A binder for this site on the DUF402 domain-containing protein of a Chloroflexota bacterium faces a mixed chemical problem. Aromatic and aliphatic side chains from several strands and a long loop lie beside charged groups, so covering the oily surface risks stripping water from charges that then need partners. All structures and binding outcomes here are computed, and none has been measured in an experiment.

Target sequence: MDRLLDYDFHPPDDLRVFMYGQQSVLRSDGTALVVEADYGGTVLRHYAFADRWFKINVTTDRAGNFVEEQADPNPIPFCFNCDIATPMVADRNAVFAVDLWVDVLVRADGLTYYVGDEDEFADAMANGWLSEREADAARAGLTELIDIIERKQLIAFLSEVQPFRSTHAPPANAMKRVPASRFPLVHPYSRPSW

Starting minibinder, 90 residues: DDEDEEEDEAEAERLADEALEEVMAEIEAYDGDDDPELRFDFRSGDVSLTLVVDLKALREAGFTDEEIEEALAFLLRVGFKRRRWDERNR

Predicted starting complex, target first:
């Protein structure tokens, strides 16, 4: 059984690897990746895009109804957890993206949102963990995402990419976590997107 | 153009497959209790590529041998594609 491996790099050194069986994959066509996994009756749907500087996690029940969650220490309940990130790079059964610190938490109505961790983004710039070009693209991605939300189009956008309906998503696999500095290294490149 | 890109990608994948076979053979033959970084140097014409693998780190993170192979295959494919593209477009 071929698995899809999703490499989620959190600079400077935190590489997270998610593993999905074929039954988790709802769409994988080079433009968008949509996967689902079941966490005991709560389903997490992950959207990644080849041409957008954000990725989106959506929480539903098994019938496809939006469900709000709240994770410590975050006091804000949300249904859509949107991360500003590099566009995914896909090759066969693997995808890779870099998390760029800023997130947008959106309530189940798809309208009420809160932008987080902009101070961490500023610190990352000061530390040299991303280029000015990447920072400009990240800001443009945030602007695009907020525009979608403010135009009341978030749910329609995600539904157009992949409809929400009853799901038989398999149970989630445990995420694996490795220091990026100890992950296999290909010189002169440290990873595909750099 | 598109045809040249398809040929470059096919060659990069062939090189990556050959490299992966060599890497996995070395990893399977390795029986040390040490935790060395394994180093593999590949050359094809003017293109060179070095893979460095810390097997202990991957195993401590819970990667199975199959998952290690999958990760290395990905890195080698993208690495060779990037090197050939850079040579063509430098």
């Amino acid at each position: 059984m071929d698995r899809l491996l999703d490499y989620d790099f959190h600079p400077p050194d935190d590489l997270r690897v998610f593993m999905y069986g074929q039954q988790s994959v709802l769409r994988s066509d080079g433009t968008a990746l949509v996967v689902e996994a079941d966490y005991g009756g709560t389903v997490l749907r992950h959207y990644a895009f080849a041409d957008r500087w954000f990725k989106i996690n959506v929480t539903t029940d098994r019938a496809g109804n939006f469900v709000e969650e709240q994770a410590d220490p975050n006091p804000i309940p949300f249904c859509f957890n949107c991360d500003i990130a590099t566009p995914m790079v896909a090759d066969r059964n693997a995808v890779f993206a870099v998390d760029l610190w800023v997130d947008v938490l959106v309530r189940a109505d798809g309208l009420t949102y809160y932008v987080g961790d902009e101070d961490e983004f500023a610190d990352a710039m000061a530390n040299g963990w991303l280029s000015e070009r990447e920072a400009d693209a990240a800001r443009a991605g945030l602007t695009e995402l907020i525009d979608i939300i403010e135009r009341k189009q978030l749910i329609a956008f995600l539904s157009e990419v992949q409809p929400f309906r009853s799901t038989h998503a398999p149970p989630a696999n445990a995420m694996k976590r490795v220091p990026a500095s100890r992950f296999p290294l290909v010189h002169p490149y440290s990873r595909p997107s750099w | 153009d598109d045809e040249d890109e398809e040929e470059d990608e096919a060659e990069a994948e062939r090189l990556a497959d050959e490299a992966l076979e060599e890497v996995m053979a070395e990893i399977e033959a390795y029986d040390g209790d040490d935790d060395p970084e394994l180093r593999f140097d590949f050359r094809s014409g003017d293109v060179s590529l070095t893979l460095v693998v810390d097997l202990k780190a991957l195993r401590e993170a819970g990667f199975t041998d199959e998952e290690i192979e999958e990760a290395l295959a990905f890195l080698l494919r993208v690495g060779f594609k990037r090197r050939r593209w850079d040579e063509r477009n430098r």

At the start, the binder's third helix lies across target Tyr7, Asp91 and Phe96, while its second strand and second helix meet the target stretch from Val178 to His187. Each mutant is made from the best design so far, called the working design, and compared with it. Changes always refer to binder positions.

## Mutant 1

The changes are L49Q, L75F, R77W and R82L. In the binder's second strand, Leu49 touches target Val186. In its third helix, Leu75 meets target Phe183, Pro184 and Pro192, Arg77 pairs with target Asp91, and Arg82 lies against target Tyr189.

Predicted affinity increases, and this becomes the working design. The binder shifts, with Phe75 reaching target Tyr7, Phe96, Phe183, Leu185 and Val186. Trp77 and Leu82 both meet target Val89, while Gln49 has no steady partner. A phenyl ring plausibly suits the aromatic cluster, though no single change can take the credit.

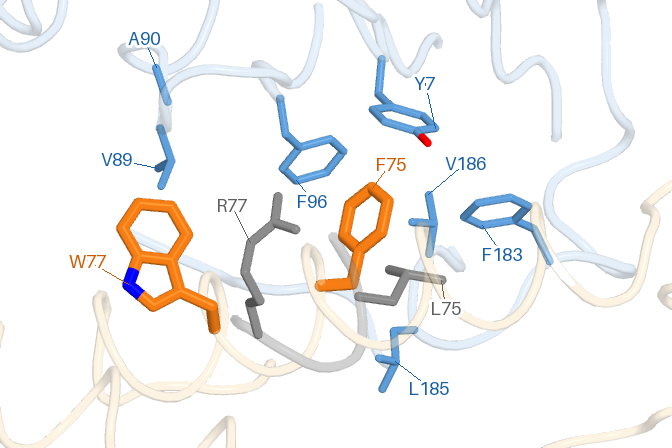
L75F and R77W near target Tyr7, Val89, Phe96 and Phe183, with old side chains gray, new ones orange and target residues blue. Throughout, dashed lines are the polar contacts of just the one model drawn; a bond that most other predictions lack is treated as absent in the text.

## Mutant 2

Next come L51T, L82S, R84Q and D86Y. Binder Leu51 touches target Leu185, and Leu82 covers target Val89, Pro192 and Trp194. Arg84 sits against target Arg133, while Asp86 grazes the target around Ser190.

Computed binding goes down sharply, and no reliable bound arrangement emerges. Replacing two leucines with small polar residues may sacrifice nonpolar burial.

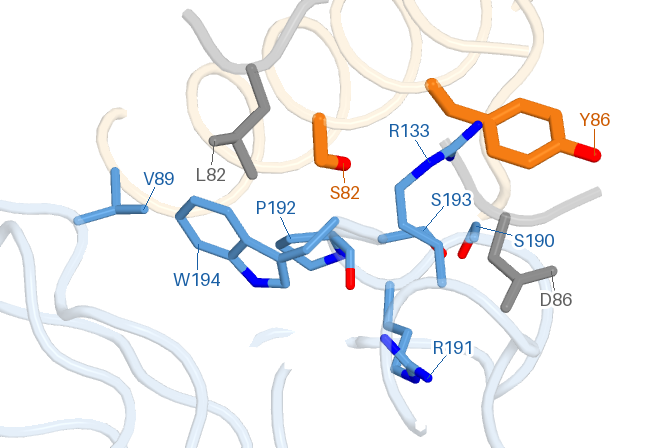
L82S and D86Y with target Val89, Arg133, Pro192 and Trp194.

## Mutant 3

W77R and L82R restore two starting arginines. Binder Trp77 rests on target Val89, Ala90 and Asp91, and Leu82 on target Val89, Pro192 and Trp194.

The pair is expected to help and is carried forward. The binder shifts, and Arg77 regains its salt bridge to target Asp91, despite the positive target Arg92 nearby. Arg82 meets target Pro188 and Tyr189, and binder Glu13 again pairs with target Arg92. Restored charge pairing may explain the gain. Only L49Q and L75F now differ from the start.

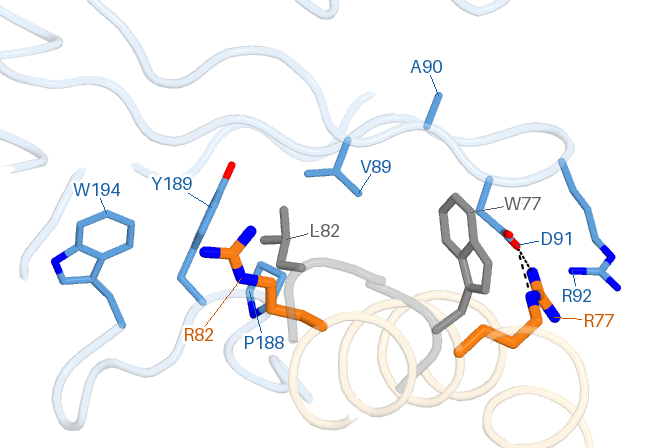
L82R and W77R with target Asp91, Arg92, Pro188 and Tyr189.

## Mutant 4

This mutant combines L58I, E70D, F74M and F75V. Binder Leu58 touches target Phe183 and Pro184, and Glu70 pairs with target Arg3. Phe74 and Phe75 both contact target Tyr7 and Phe96.

Predicted affinity decreases greatly, leaving the binder's placement uncertain. Losing both neighboring rings is a likely cause, since neither methionine nor valine offers a broad, flat face.

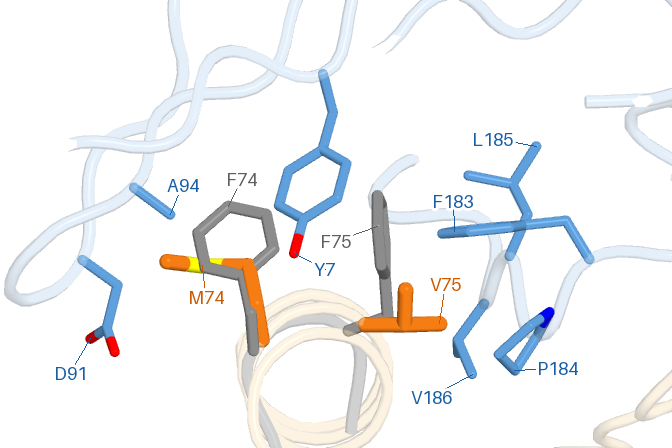
F74M and F75V, overlaid on the working design's pose, with target Tyr7, Ala94 and Phe183.

## Mutant 5

The changes are E37D, E66D, E70Q and F74V. Binder Glu37 pairs with target Arg182 and Glu70 with target Arg3, while Glu66 has no lasting contact. Phe74 sits among target Tyr7, Asp91, Ala94, Val95 and Phe96.

Computed binding goes down. In a shifted pose, Asp37 loses the salt bridge, Gln70 hydrogen-bonds to the backbone of target Asn93, and Val74 keeps target Phe96 but misses Tyr7. Lost charge pairs and shorter reach may both contribute.

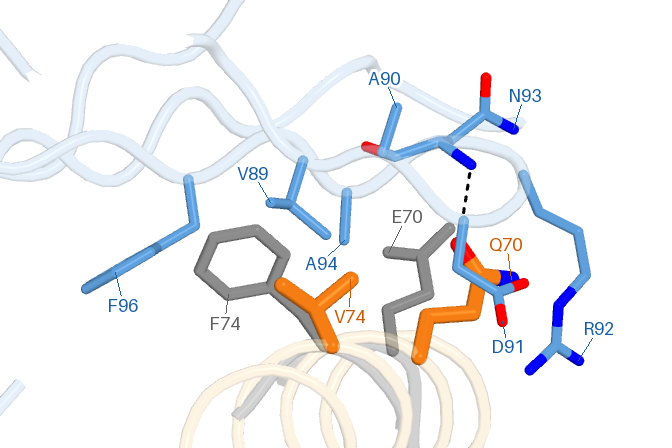
F74V and E70Q with target Arg92, Asn93 and Phe96, the old binder overlaid on the new pose.

## Mutant 6

Here D54W, L58I, E67Q and L76I come together. Binder Asp54 forms a salt bridge with target Arg182, as Glu67 does with target Arg3 and Lys176. Leu58 rests on target Phe183 and Pro184, and Leu76 has no steady partner.

The set is expected to hurt badly. The binder moves, and of the new residues only Ile58 holds a contact, with target Phe183. Removing acids that face positive groups probably explains much of the loss.

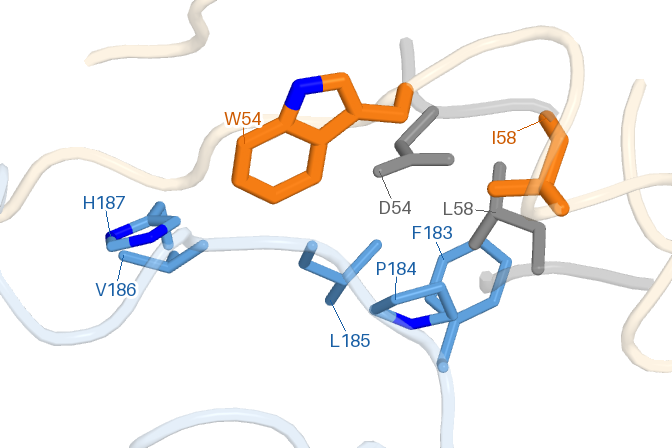
L58I and D54W with target Phe183 and Pro184, the old binder overlaid on the new pose.

## Mutant 7

The changes are E13V, V53I, G62Q and F63D. Binder Glu13 pairs with target Arg92, and Val53 brushes target Pro184. In a binder loop, the Gly62 backbone hydrogen-bonds to target Lys176, while Phe63 lies against target Val17, Lys176, Val178 and Phe183.

Predicted affinity decreases steeply, with no dependable pose. Aspartate at position 63 is a reasonable suspect, because burying a charge among nonpolar groups is costly.

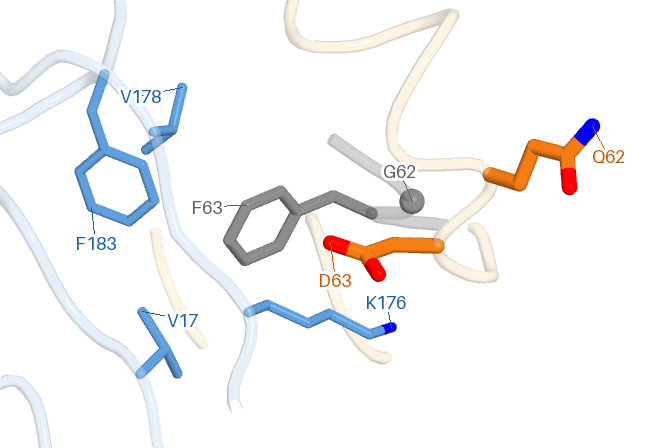
F63D and G62Q, overlaid on the working design's pose, with target Val17, Lys176, Val178 and Phe183.

## Mutant 8

This mutant carries E13W, L51I, F75I and G79T. Binder Glu13 pairs with target Arg92, Leu51 touches target Pro184 and Val186, Phe75 occupies the aromatic cluster, and Gly79 skims target Val186.

Computed binding drops a long way, and the binder cannot be placed confidently. Isoleucine and threonine branch close to the backbone, so they may crowd the helix face without replacing the ring.

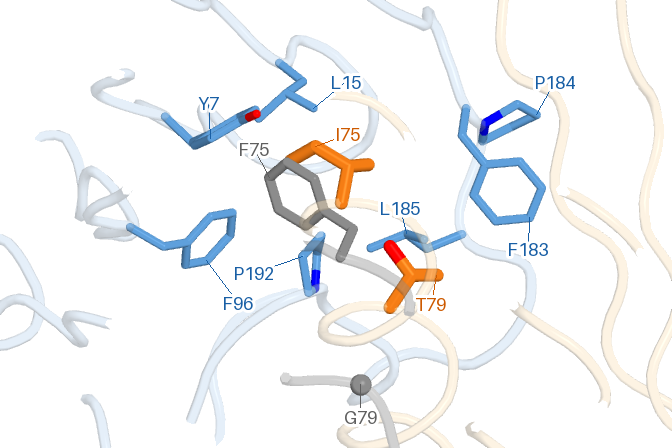
F75I and G79T with target Tyr7, Phe96, Phe183 and Leu185.

## Mutant 9

L51I and F74V now appear as a pair. Binder Leu51 lies on target Pro184 and Val186, and Phe74 spans target Tyr7, Asp91 and Ala94 through Phe96.

Predicted affinity decreases greatly. The pose shifts, Val74 retains only target Tyr7, and Ile51 scarcely reaches the target. Valine accompanies a milder loss in mutant 5, so the cost seems to depend on the accompanying changes too.

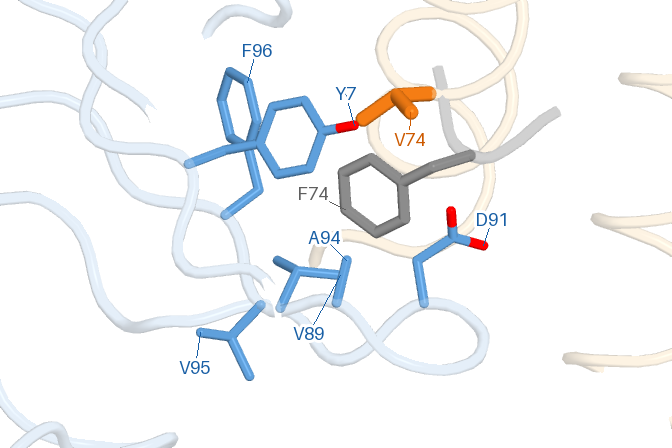
F74V with target Tyr7, Ala94, Val95 and Phe96.

## Mutant 10

Next are F63Y, E67D, F74M and R77Y. Binder Phe63 covers the patch around target Val17, and Phe74 the one around target Ala94. Glu67 pairs with target Arg3 and Lys176, and Arg77 with target Asp91.

These changes are expected to hurt severely, and no trustworthy pose results. A shortened acid, a lost positive charge and altered ring packing could each contribute.

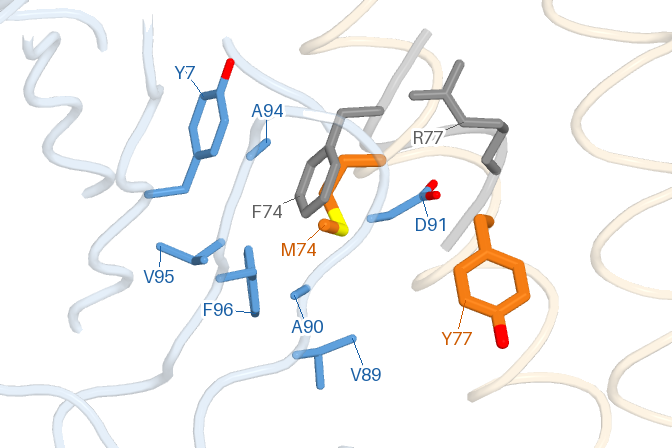
F74M and R77Y with target Tyr7, Asp91 and Phe96.

## Mutant 11

The changes are L58E, E67Q, F74W and R82H. Binder Leu58 touches target Phe183 and Pro184, Glu67 bridges target Arg3 and Lys176, Phe74 meets target Tyr7 and Phe96, and Arg82 lies on target Pro188 and Tyr189.

Computed binding goes down sharply, and the binder docks differently. Trp74 keeps most of the old ring's neighbors, His82 hydrogen-bonds to target Trp194, and Glu58 to the backbone of target Leu185. Gln67 forms no salt bridges. That loss, plus a charge at a nonpolar position, may outweigh the new bonds.

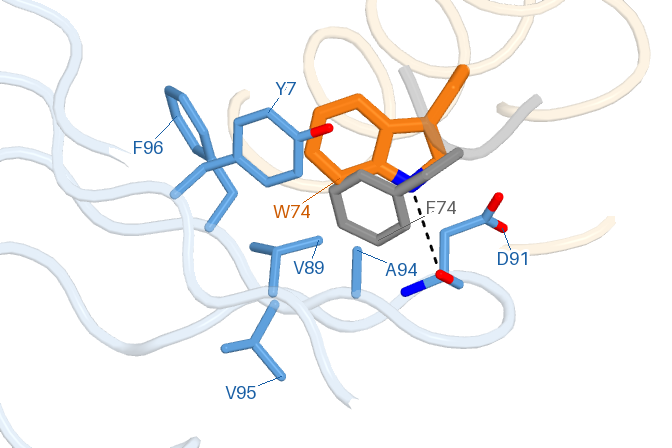
F74W with target Tyr7, Asp91, Ala94 and Phe96.

## Mutant 12

This mutant combines D17E, S48E, Q49L and R84L. Binder Gln49 touches target Val186, while the binder's Asp17, Ser48 and Arg84 have no steady contact.

Predicted affinity increases, and all four changes enter the working design. Leu49 also rests on target Val186, and the other three still lack partners. Leucine may suit a valine neighbor better than an amide does, but the contacts do not clearly explain the gain.

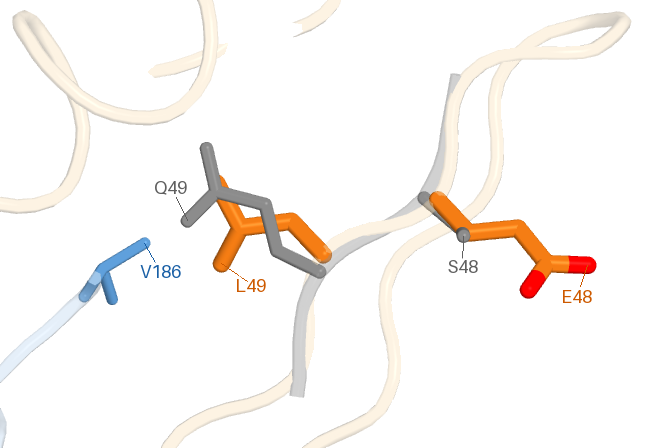
Q49L and S48E with target Val186.

## Mutant 13

The changes are T64H, E67T, R77H and R82M. Binder Thr64 has no regular partner, Glu67 pairs with target Arg3 and Lys176, Arg77 pairs with target Asp91, and Arg82 touches target Pro188 and Tyr189.

The combination is expected to hurt greatly, and its placement is unresolved. Threonine and a mostly neutral histidine probably cannot replace the salt bridges.

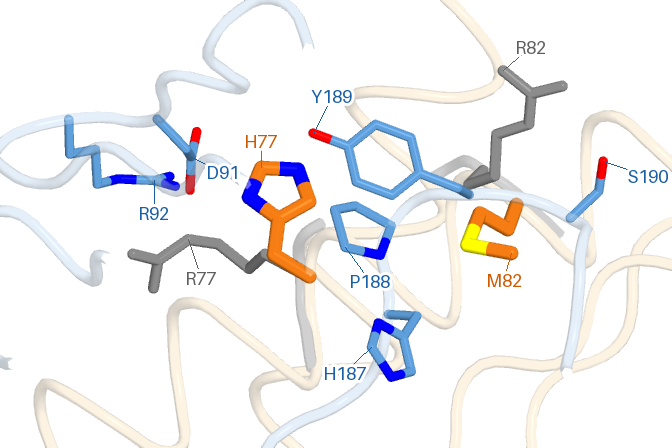
R82M and R77H, overlaid on the working design's pose, with target Asp91, Arg92, Pro188 and Tyr189.

## Mutant 14

F74S, F75H, R83K and D86N all fall in the third helix. Binder Phe74 and Phe75 share target Tyr7 and Phe96, Arg83 hydrogen-bonds to the backbone of target His187, and Asp86 grazes target Ser190.

Computed binding falls steeply. Ser74 hydrogen-bonds to target Asp91, His75 touches only target Leu185, and Lys83 and Asn86 hold no contacts. The new hydrogen bond apparently cannot repay the lost hydrophobic packing.

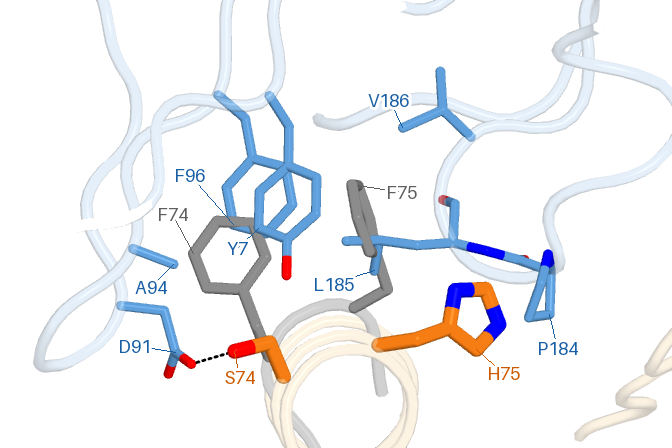
F75H and F74S with target Tyr7, Asp91, Phe96 and Leu185.

## Mutant 15

Here the changes are G62Q, F74I, V78I and D86L. Binder Gly62 bonds through its backbone to target Lys176, and Phe74 meets target Tyr7 and Phe96. Val78 touches target Val89, Asp91 and Pro188, and Asp86 brushes target Ser190.

Predicted affinity decreases sharply, without a credible pose. Hydrophobicity alone may be insufficient at position 74, and the binder loop may need glycine's flexibility.

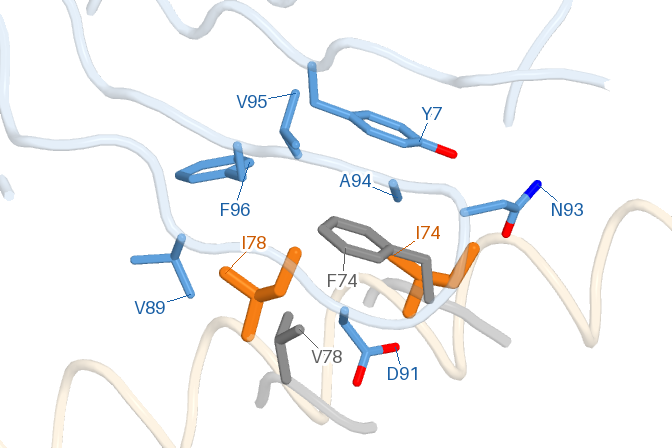
F74I and V78I with target Tyr7, Val89, Asp91 and Phe96.

## Mutant 16

This mutant carries L51Q, D54N, L58A and F75Y. Binder Leu51 touches target Val186, Asp54 pairs with target Arg182, Leu58 covers target Phe183 and Pro184, and Phe75 sits in the aromatic cluster.

The set is expected to hurt badly. As the binder shifts, Gln51 loses contact, Asn54 forms no salt bridge, Ala58 keeps only target Pro184, and Tyr75 only target Phe96 and Val186. With losses so widespread, the tyrosine hydroxyl cannot be singled out.

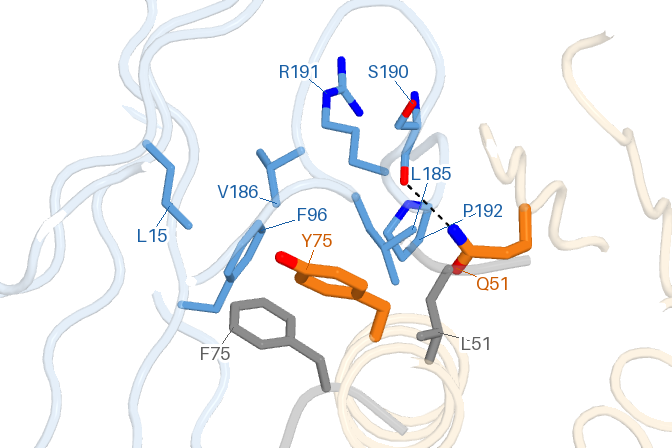
F75Y and L51Q with target Phe96, Leu185 and Val186.

## Mutant 17

The changes are A57M and F75M. Binder Ala57, in the second helix, touches target Arg182, and Phe75 contacts target Tyr7, Phe96, Phe183, Leu185 and Val186.

Computed binding goes down a long way. Met57 adds target Val178 and Pro179, but Met75 loses target Phe96 and Val186, and binder Glu37 no longer pairs with target Arg182. A flexible chain probably fills the cluster less well than a ring, although Met57 could also disturb the salt bridge.

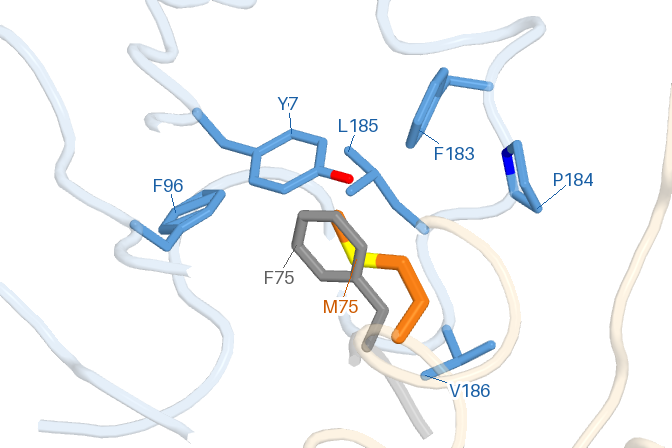
F75M with target Tyr7, Phe96, Phe183 and Val186.

## What the target wants

The best design overall is mutant 12, with a confidently modelled interface and predicted binding far above that of the start. Its net changes are D17E, S48E, L75F and R84L.

Final sequence: DDEDEEEDEAEAERLAEEALEEVMAEIEAYDGDDDPELRFDFRSGDVELTLVVDLKALREAGFTDEEIEEALAFFLRVGFKRRLWDERNR

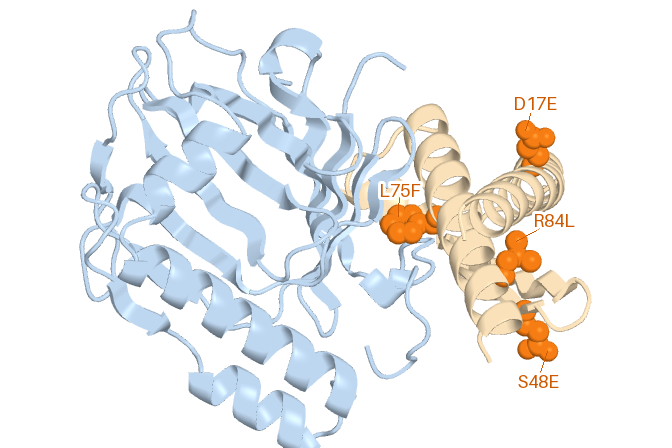
The final complex, with the target pale blue, the binder pale orange and side chains that differ from the start as orange spheres.

The predictions favor phenylalanine at binder positions 74 and 75, against target Tyr7 and Phe96, with the second ring also reaching target Phe183. Every mutant replacing either phenylalanine lowers computed binding, even with another aromatic residue, though each also carries other changes. Around this core, they favor nonpolar side chains: binder Leu49 and Leu51 on target Val186, Leu58 on target Phe183 and Pro184, and Phe63, following Gly62, on target Val17 and Val178.

At the rim, the predictions favor complementary charges. Binder Glu37 and Asp54 face target Arg182, Glu67 faces target Arg3 and Lys176, Glu13 faces target Arg92, and Arg77 faces target Asp91. Binder Arg82, lying along target Pro188 and Tyr189, is favored together with Arg77. The changes to avoid, as far as these combined mutants can show, are those that shrink the central rings, put polar groups on the oily patches, or neutralize the paired charges.